The target is an ArnR1-like winged helix-turn-helix domain-containing protein from Thermofilaceae.

Target sequence: MIVEVEREVWESVARWLELTGLAKTLWRLREPKPLSRAFGTRNTRHIASVLERLRSAGFVREAVVGNTRYVYLTERACGLLALLGYSSEEVACGDTALRLIRRGASAASATASP

Starting minibinder: MSSAELLKEYKKQMKELKSVYKELNRLIAGNPKYKGLKKFFKEEYKEPKKRYYKKLKKAEKKN

In silico complex, binder last:
């Protein structure tokens, strides 16, 4: 019973994301990206507005590693994308996405390792 | 694409968005678990509505 109501909420959210085109915006973030490359524009006011709304809804999170601010999907966002049929082996969410950000930043500065 | 075709397509899109928006508001009304989602949808609904009215005005001018 409770699971059915929660399912209806998330199905409606997924449909909204599809109808508004925000599903494609979230799909662009299937791999974590620097904030400067996370959206299809460099309009900083627009980016801040979209980011704030997506973050408050629990679809994206931010992480600062070194001098770079990254944007990545939450588990919630990835679940919604999966409901809409958006999937691939590239998708990274939540702690997995954060781990990739930290690993990538470490690897980039540790090229002297080899 | 003609103004009549654009208007028909946009009316269809707005009908679907309005239906989804009403359903979401009904499902999450007053539930603090979904407070962040309620705020999100309220703000997101404003942009498509503005674009719809703009396109409707343009189409009516041509028709």
């Amino acid at each position: 019973m409770i699971v059915e109501v929660e399912r209806e909420v998330w199905e409606s959210v997924a449909r909204w994301l599809e109808l508004t085109g925000l599903a494609k915006t979230l799909w662009r973030l299937r791999e974590p990206k620097p904030l400067s490359r996370a959206f299809g524009t460099r309009n900083t006011r627009h980016i801040a507005s979209v980011l704030e709304r997506l973050r408050s809804a629990g679809f994206v999170r931010e992480a600062v590693v070194g001098n770079t601010r990254y944007v990545y999907l939450t588990e919630r966002a990835c679940g919604l994308l999966a409901l809409l049929g958006y999937s691939s082996e590239e998708v990274a969410c939540g702690d997995t996405a954060l781990r990739l950000i930290r690993r990538g930043a470490s690897a980039a500065s540790a090229t002297a390792s080899p | 694409m003609s103004s009549a075709e654009l208007l028909k397509e946009y009316k269809k899109q707005m009908k679907e968005l309005k239906s989804v928006y009403k359903e979401l508001n009904r499902l999450i009304a007053g539930n603090p678990k979904y407070k962040g989602l309620k705020k999100f949808f309220k703000e997101e609904y404003k942009e498509p509505k503005k674009r719809y009215y703009k396109k409707l005005k343009k189409a009516e001018k041509k028709n």

All structures and binding effects here are computed predictions, and none is an experimental measurement.

## Step 1: Positions 24 and 45

Binder Leu24 rests against target Ser12, and binder Tyr45 against target Trp16. Would mutating leucine 24 to valine and tyrosine 45 to aspartate give a firmer predicted hold?

No, about as firm as before, so the starting design remains the template. Val24 keeps its contact, while Asp45 only grazes the tryptophan. New contacts from binder Phe40 to target Trp16 and binder Glu47 to target Arg53 may compensate.

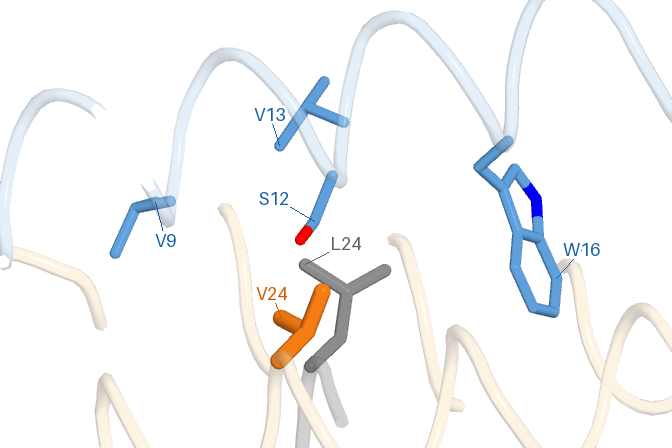
Leucine 24 to valine, with the old side chain gray, the new one orange, and target Val9, Ser12, Val13 and Trp16 blue. Dashes in these pictures mark polar contacts in a single prediction; only those that persist from model to model count as bonds in the text.

## Step 2: Positions 33, 43 and 44

Binder Lys33 forms a salt bridge with target Glu6. Binder Glu43 touches target Arg53, while Glu44 pairs with that arginine and touches target Trp16 and Leu22. What follows from mutating lysine 33 to arginine, glutamate 43 to leucine and glutamate 44 to alanine?

Predicted binding is essentially unaltered, and the template stays. Arg33 and Leu43 keep the old contacts, but Ala44 retains only target Trp16. That ring loses binder Tyr21 and Tyr45 and gains Phe40, while binder Pro48 reaches target Thr20. Gains and losses may cancel.

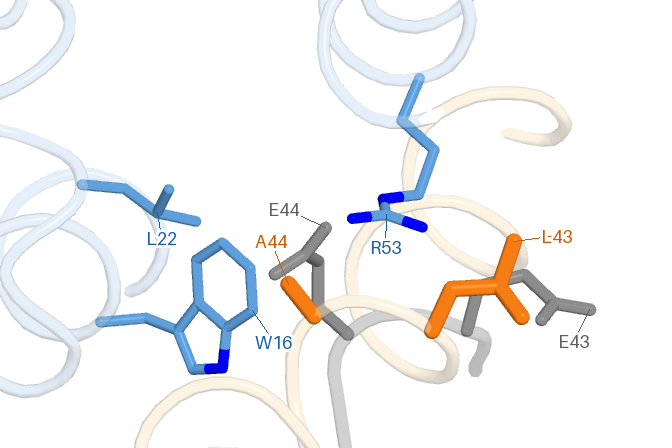
Glutamate 44 to alanine and glutamate 43 to leucine, beside target Trp16, Leu22 and Arg53.

## Step 3: Positions 16, 27 and 41

Binder Glu16 touches target Leu19, Leu27 touches target Glu8 and Val9, and Phe41 touches target Val13 and Trp16. Would mutating glutamate 16 to aspartate, leucine 27 to histidine and phenylalanine 41 to methionine give a preferable binder?

No, neither design is predicted to bind better, and the template stays. His27 adds a hydrogen bond to target Glu8 and contact with target Val5, and binder Glu23 pairs with target Arg15. Perhaps offsetting this, Met41 loses target Val13 and binder Leu37 loses target Phe59.

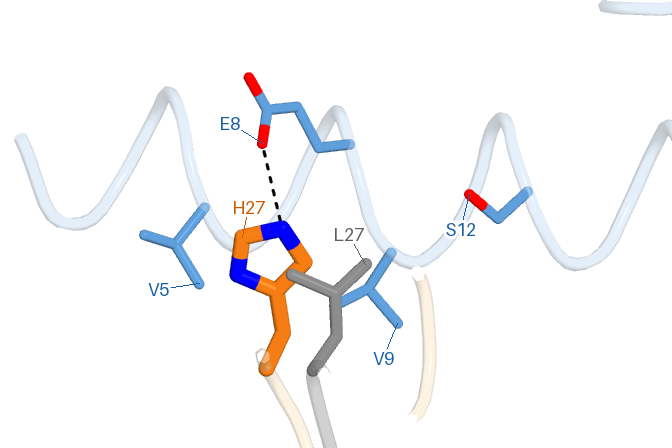
Leucine 27 to histidine, beside target Val5, Glu8, Val9 and Ser12.

## Step 4: Position 20

Val20, in the binder's first helix, lies against target Arg15 and Trp16. Is valine 20 to glutamate predicted to improve on the template?

No, it is roughly equal and is not kept. Glu20 adds a salt bridge to target Arg15 and a hydrogen bond to target Ser12, which loses contact with binder Leu24. The cost of partly burying a charge may absorb the gain.

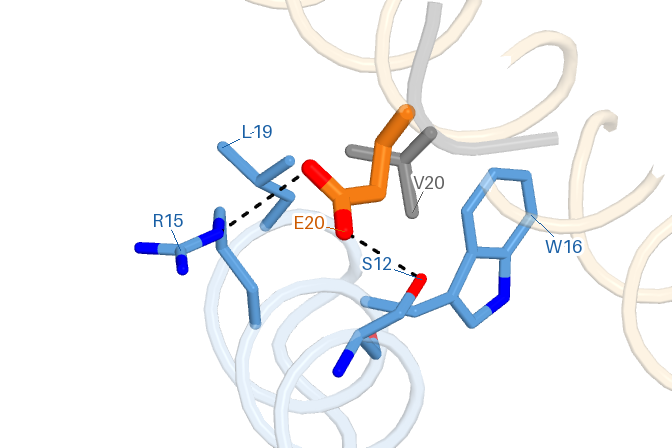
Valine 20 to glutamate, beside target Ser12, Arg15, Trp16 and Leu19.

## Step 5: Position 41

Phe41, in the binder's second helix, meets target Val13 and Trp16. Would mutating phenylalanine 41 to valine tighten the modelled grip?

Yes, the predicted hold is firmer, and this becomes the template. Val41 touches only the tryptophan and binder Leu37 loses target Phe59, but binder Val20 gains target Leu19 and binder Leu24 gains target Val13. A compact side chain may let the first helix settle closer.

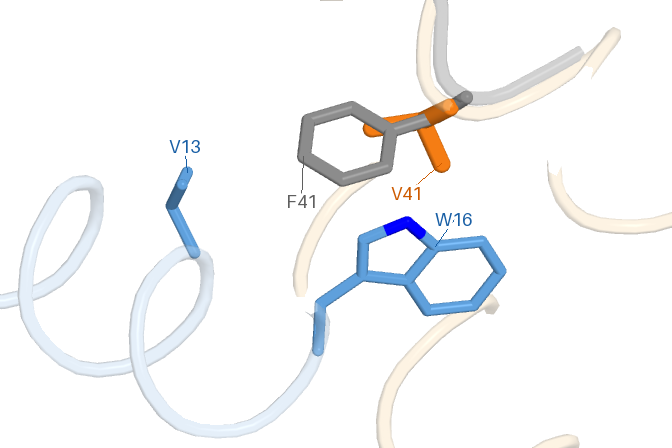
Phenylalanine 41 to valine, beside target Val13 and Trp16.

## Step 6: Position 49

Binder Lys49, in the second helix, has no lasting contact with the target. What does lysine 49 to isoleucine do to binding?

It enhances predicted binding and joins the template. Ile49 makes no lasting contact either, while binder Leu17 loses target Leu19 and binder Glu44 loses target Trp16. The contacts do not explain the gain.

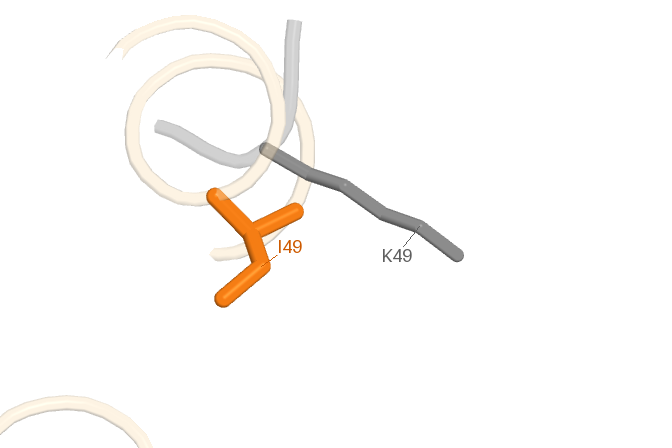
Lysine 49 to isoleucine, with no target residue near enough to draw.

## Step 7: Positions 13, 20, 40 and 41

Binder Phe40 nestles among target Leu17, Leu22, Arg53, Leu54, Ala57 and Phe59. Binder Val20 touches target Arg15, Trp16 and Leu19, Val41 touches the same tryptophan, and Gln13 has no regular partner. Is a variant with glutamine 13 to glutamate, valine 20 to isoleucine, phenylalanine 40 to alanine and valine 41 to alanine preferable?

No, the template is predicted to bind far better and stays. The variant cannot be placed reliably on the target. Emptying the hydrophobic pocket around Phe40 is a likely cause, though no mutation is isolated.

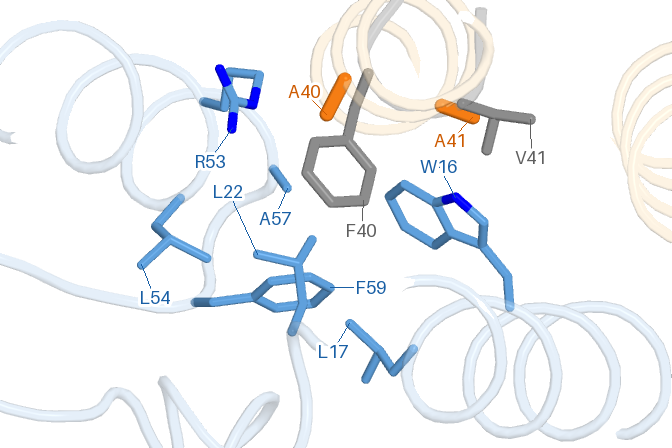
Phenylalanine 40 to alanine and valine 41 to alanine, beside target Trp16, Leu17, Leu22, Arg53 and Phe59.

## Step 8: Positions 16, 24 and 28

Binder Glu16 pairs with target Arg15 and touches target Leu19. Binder Leu24 covers target Ser12, Val13 and Trp16, and Ile28 meets target Val9. Do glutamate 16 to aspartate, leucine 24 to valine and isoleucine 28 to alanine improve predicted binding?

No, they are a large setback and are dropped. No dependable bound arrangement emerges. Asp16 and Val24 are each tolerated in earlier combinations, so suspicion falls on Ala28, or on shrinking two neighboring hydrophobic side chains together.

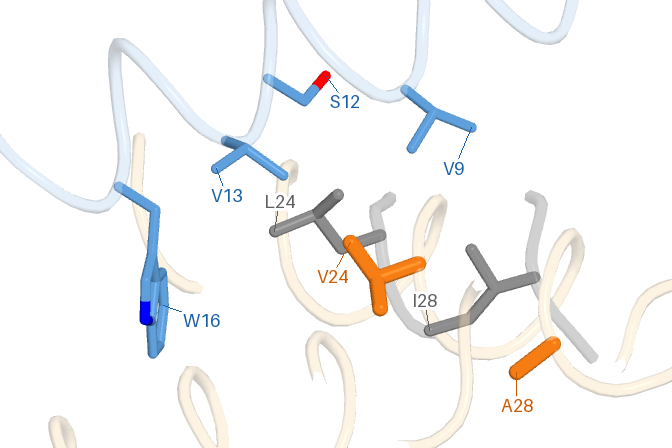
Leucine 24 to valine and isoleucine 28 to alanine, laid onto the template's pose beside target Val9, Ser12, Val13 and Trp16.

## Step 9: Positions 16, 20 and 37

Binder Glu16 and Val20 both meet target Arg15 and Leu19, Val20 also meets target Trp16, and binder Leu37 touches target Trp10 and Val13. Would glutamate 16 to tryptophan, valine 20 to phenylalanine and leucine 37 to methionine strengthen the hold?

No, the predicted hold is far weaker, and the template stays. The binder's placement becomes uncertain. Two large rings may crowd the first helix's binding face, and a salt bridge is forfeited, but Met37 could also contribute.

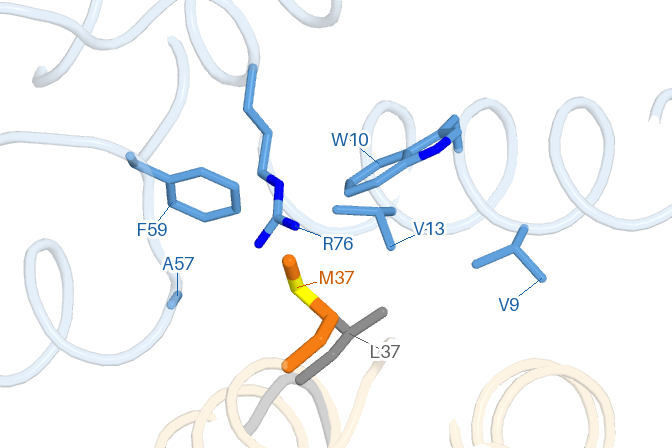
Leucine 37 to methionine, beside target Val9, Trp10, Val13 and Phe59.

## Step 10: Positions 28 and 48

Binder Ile28 touches target Val9, and binder Pro48 touches target Thr20. What is the effect of isoleucine 28 to leucine with proline 48 to threonine?

Computed binding is enhanced, and both enter the template. Each keeps its partner, and binder Glu44 regains target Trp16. Removing proline may relax the second helix, or leucine may fit better; the effects cannot be separated.

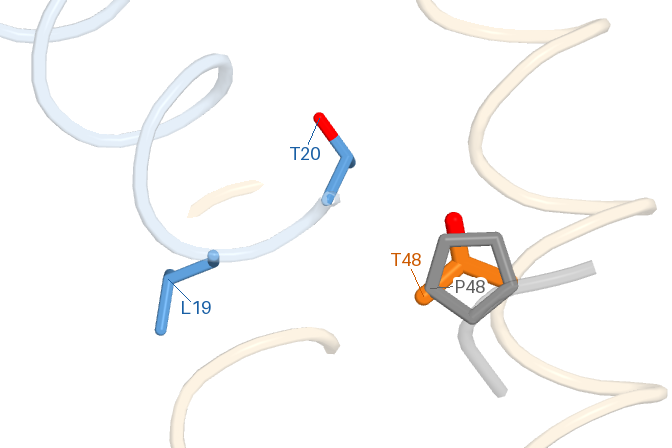
Proline 48 to threonine, beside target Leu19 and Thr20.

## Step 11: Positions 21, 26, 28 and 41

Binder Tyr21 and Val41 touch target Trp16, binder Leu28 touches target Val9, and binder Arg26 has no stable contact. Would tyrosine 21 to phenylalanine, arginine 26 to leucine, leucine 28 to phenylalanine and valine 41 to leucine be preferred?

No, the template binds far better in the predictions and is retained. The variant has no trustworthy docked position. Extra bulk at 28 and 41 may push the helices off the target, though the cause is unresolved.

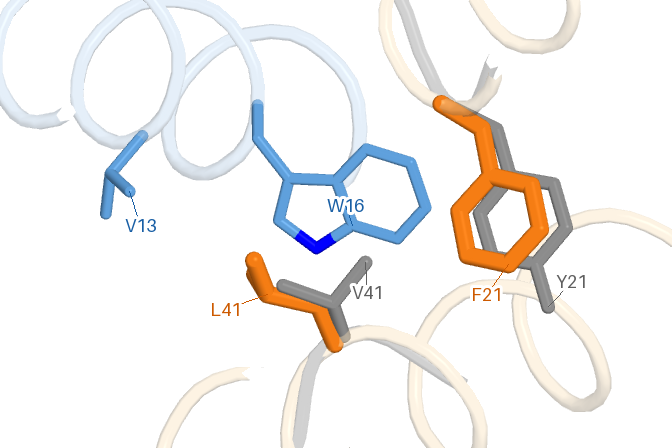
Valine 41 to leucine and tyrosine 21 to phenylalanine, beside target Val13 and Trp16.

## Step 12: Position 27

Binder Leu27 lies against target Glu8 and Val9. Is leucine 27 to isoleucine expected to be an improvement?

No, predicted binding worsens, so leucine stays. Ile27 touches the same residues, leaving no explanation in the contacts. Its branching near the backbone may suit this helical position less well.

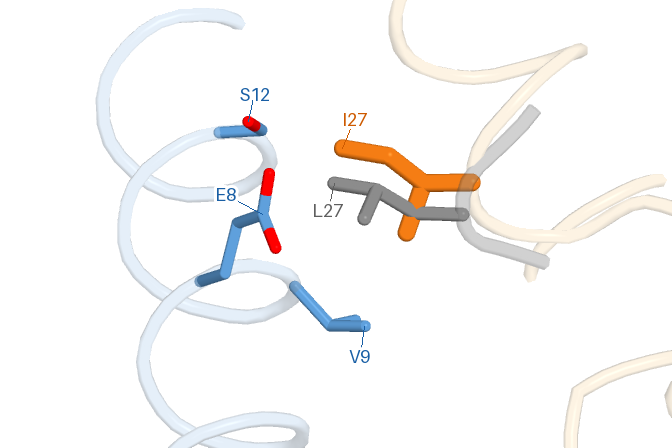
Leucine 27 to isoleucine, beside target Glu8, Val9 and Ser12.

## Step 13: Positions 16, 20, 21 and 23

Binder Glu16, Val20 and Tyr21 together cover target Arg15, Trp16 and Leu19, while binder Glu23 sits near the like charge of target Glu8. Would glutamate 16 to aspartate, valine 20 to threonine, tyrosine 21 to phenylalanine and glutamate 23 to lysine give a firmer hold?

Yes, the modelled hold is firmer, and all four join the template. Lys23 forms a salt bridge with target Glu8, and Asp16 keeps the one with target Arg15. Thr20 and Phe21 touch target Trp16, with Thr20 also on target Leu19. Turning repulsion into attraction plausibly helps, but is not tested alone.

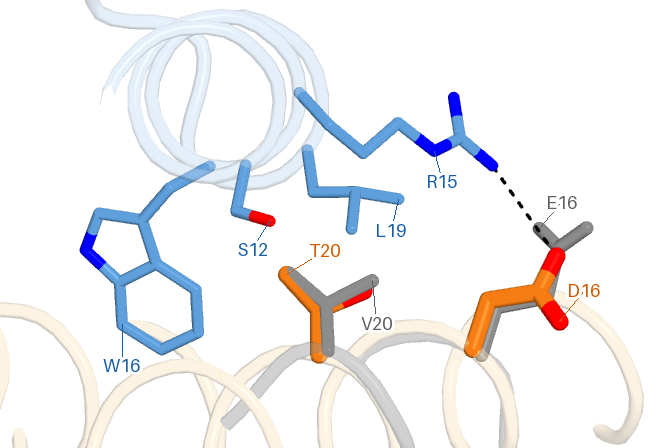
Valine 20 to threonine and glutamate 16 to aspartate, beside target Ser12, Arg15, Trp16 and Leu19.

## Step 14: Positions 23 and 27

Binder Lys23 pairs with target Glu8, and binder Leu27 touches target Glu8 and Val9. How do lysine 23 to asparagine and leucine 27 to lysine affect binding?

Predicted binding is reduced, and the template stays. Asn23 has no lasting partner, while Lys27 takes over the salt bridge and hydrogen-bonds to target Ser12. Neither Lys27 nor binder Leu28 now covers target Val9, suggesting that polar contacts do not repay the lost hydrophobic packing.

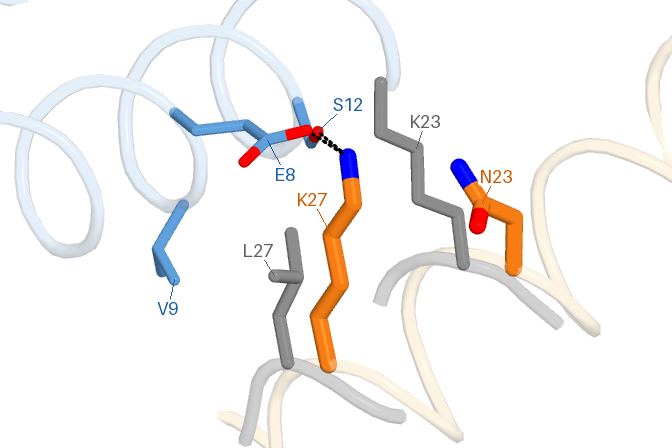
Leucine 27 to lysine and lysine 23 to asparagine, beside target Glu8, Val9 and Ser12.

## Step 15: Positions 36, 43 and 47

Binder Gly36 has no regular partner, Glu43 rests on target Arg53, and Glu47 just brushes that arginine. Is a variant with glycine 36 to lysine, glutamate 43 to isoleucine and glutamate 47 to isoleucine preferable?

Yes, it is predicted to bind better and becomes the template. Ile47 now lies against target Arg53, Ile43 only skims it, and Lys36 grazes target Ser56. Packing along the arginine's hydrocarbon stem may help, as may replacing a flexible glycine in a helix.

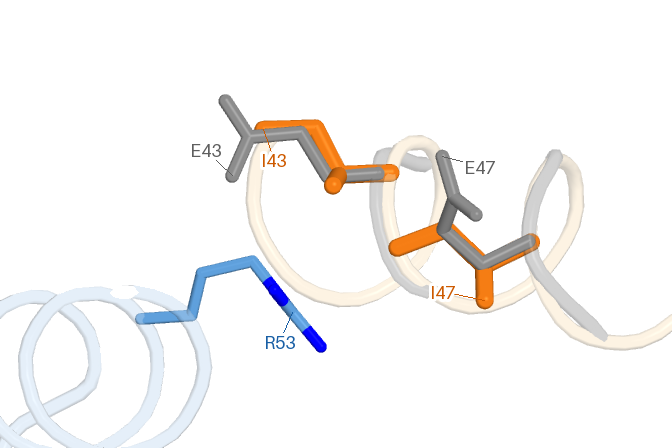
Glutamate 43 to isoleucine and glutamate 47 to isoleucine, beside target Arg53.

## Step 16: Positions 24 and 44

Binder Leu24 touches target Ser12 and Trp16. Binder Glu44 touches target Trp16 and Leu22 and pairs with target Arg53. Do leucine 24 to phenylalanine and glutamate 44 to leucine improve on the template?

No, predicted binding is far worse, and both are dropped. No reliable complex emerges. Losing the salt bridge is tolerated in step 2, so crowding by Phe24 seems plausible, although Leu44 may also fit poorly.

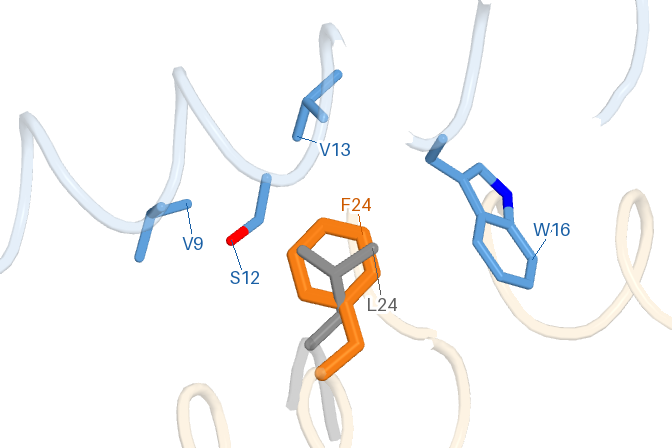
Leucine 24 to phenylalanine, beside target Val9, Ser12, Val13 and Trp16.

## Step 17: Position 33

Lys33, in the binder's loop, pairs with target Glu6. Would lysine 33 to arginine make the predicted hold firmer?

No, it is about as firm as before, and lysine stays. Arg33 makes the same salt bridge, suggesting that either positive side chain serves.

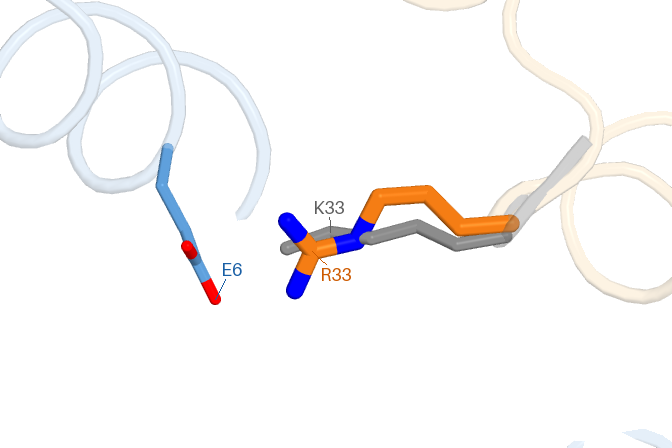
Lysine 33 to arginine, beside target Glu6.

## What the predictions favor

The best design carries the mutations from steps 5, 6, 10, 13 and 15. It is predicted to bind far better than the start, with a confidently modelled interface.

Final sequence: MSSAELLKEYKKQMKDLKSTFKKLNRLLAGNPKYKKLKKFVKIEYKITIKRYYKKLKKAEKKN

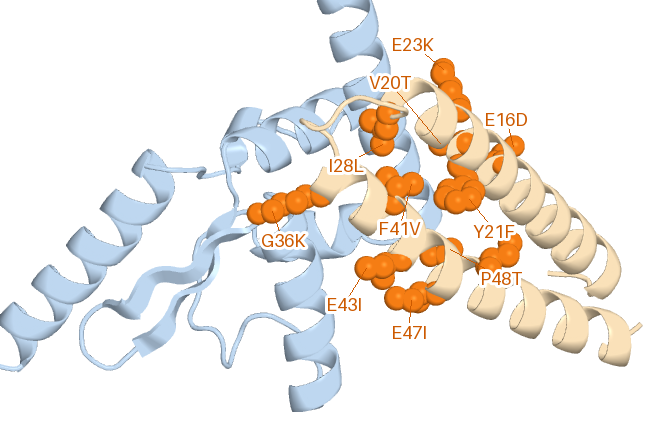
The final complex, with the target pale blue, the binder pale orange and side chains that differ from the start as orange spheres.

The predictions favor a largely hydrophobic face spanning both binder helices. Binder Leu17, Thr20, Phe21, Leu24, Val41, Glu44 and Tyr45 surround target Trp16, with compact valine preferred over phenylalanine at 41. The ring of binder Phe40 fills the pocket formed by target Leu17, Leu22, Ala57 and Phe59. Binder leucines at 27 and 28 cover target Val9, and another at 37 meets target Trp10 and Val13.

Around this core, the favored design has complementary charges: acids at binder 16 and 44 for target Arg15 and Arg53, and bases at binder 23 and 33 for target Glu8 and Glu6. It also sets Ile47 against target Arg53 and Thr48 against target Thr20, while Ile49 helps without lasting contact.

The predictions disfavor isoleucine at binder 27 and uncovering target Val9 in exchange for polar contacts. The largest losses accompany alanines at binder 28 or at 40 and 41, and aromatic rings at 16 and 20, at 24 or at 28. These all come from combined mutations, so individual blame is uncertain, but together they suggest avoiding both cavities and excess bulk in the core.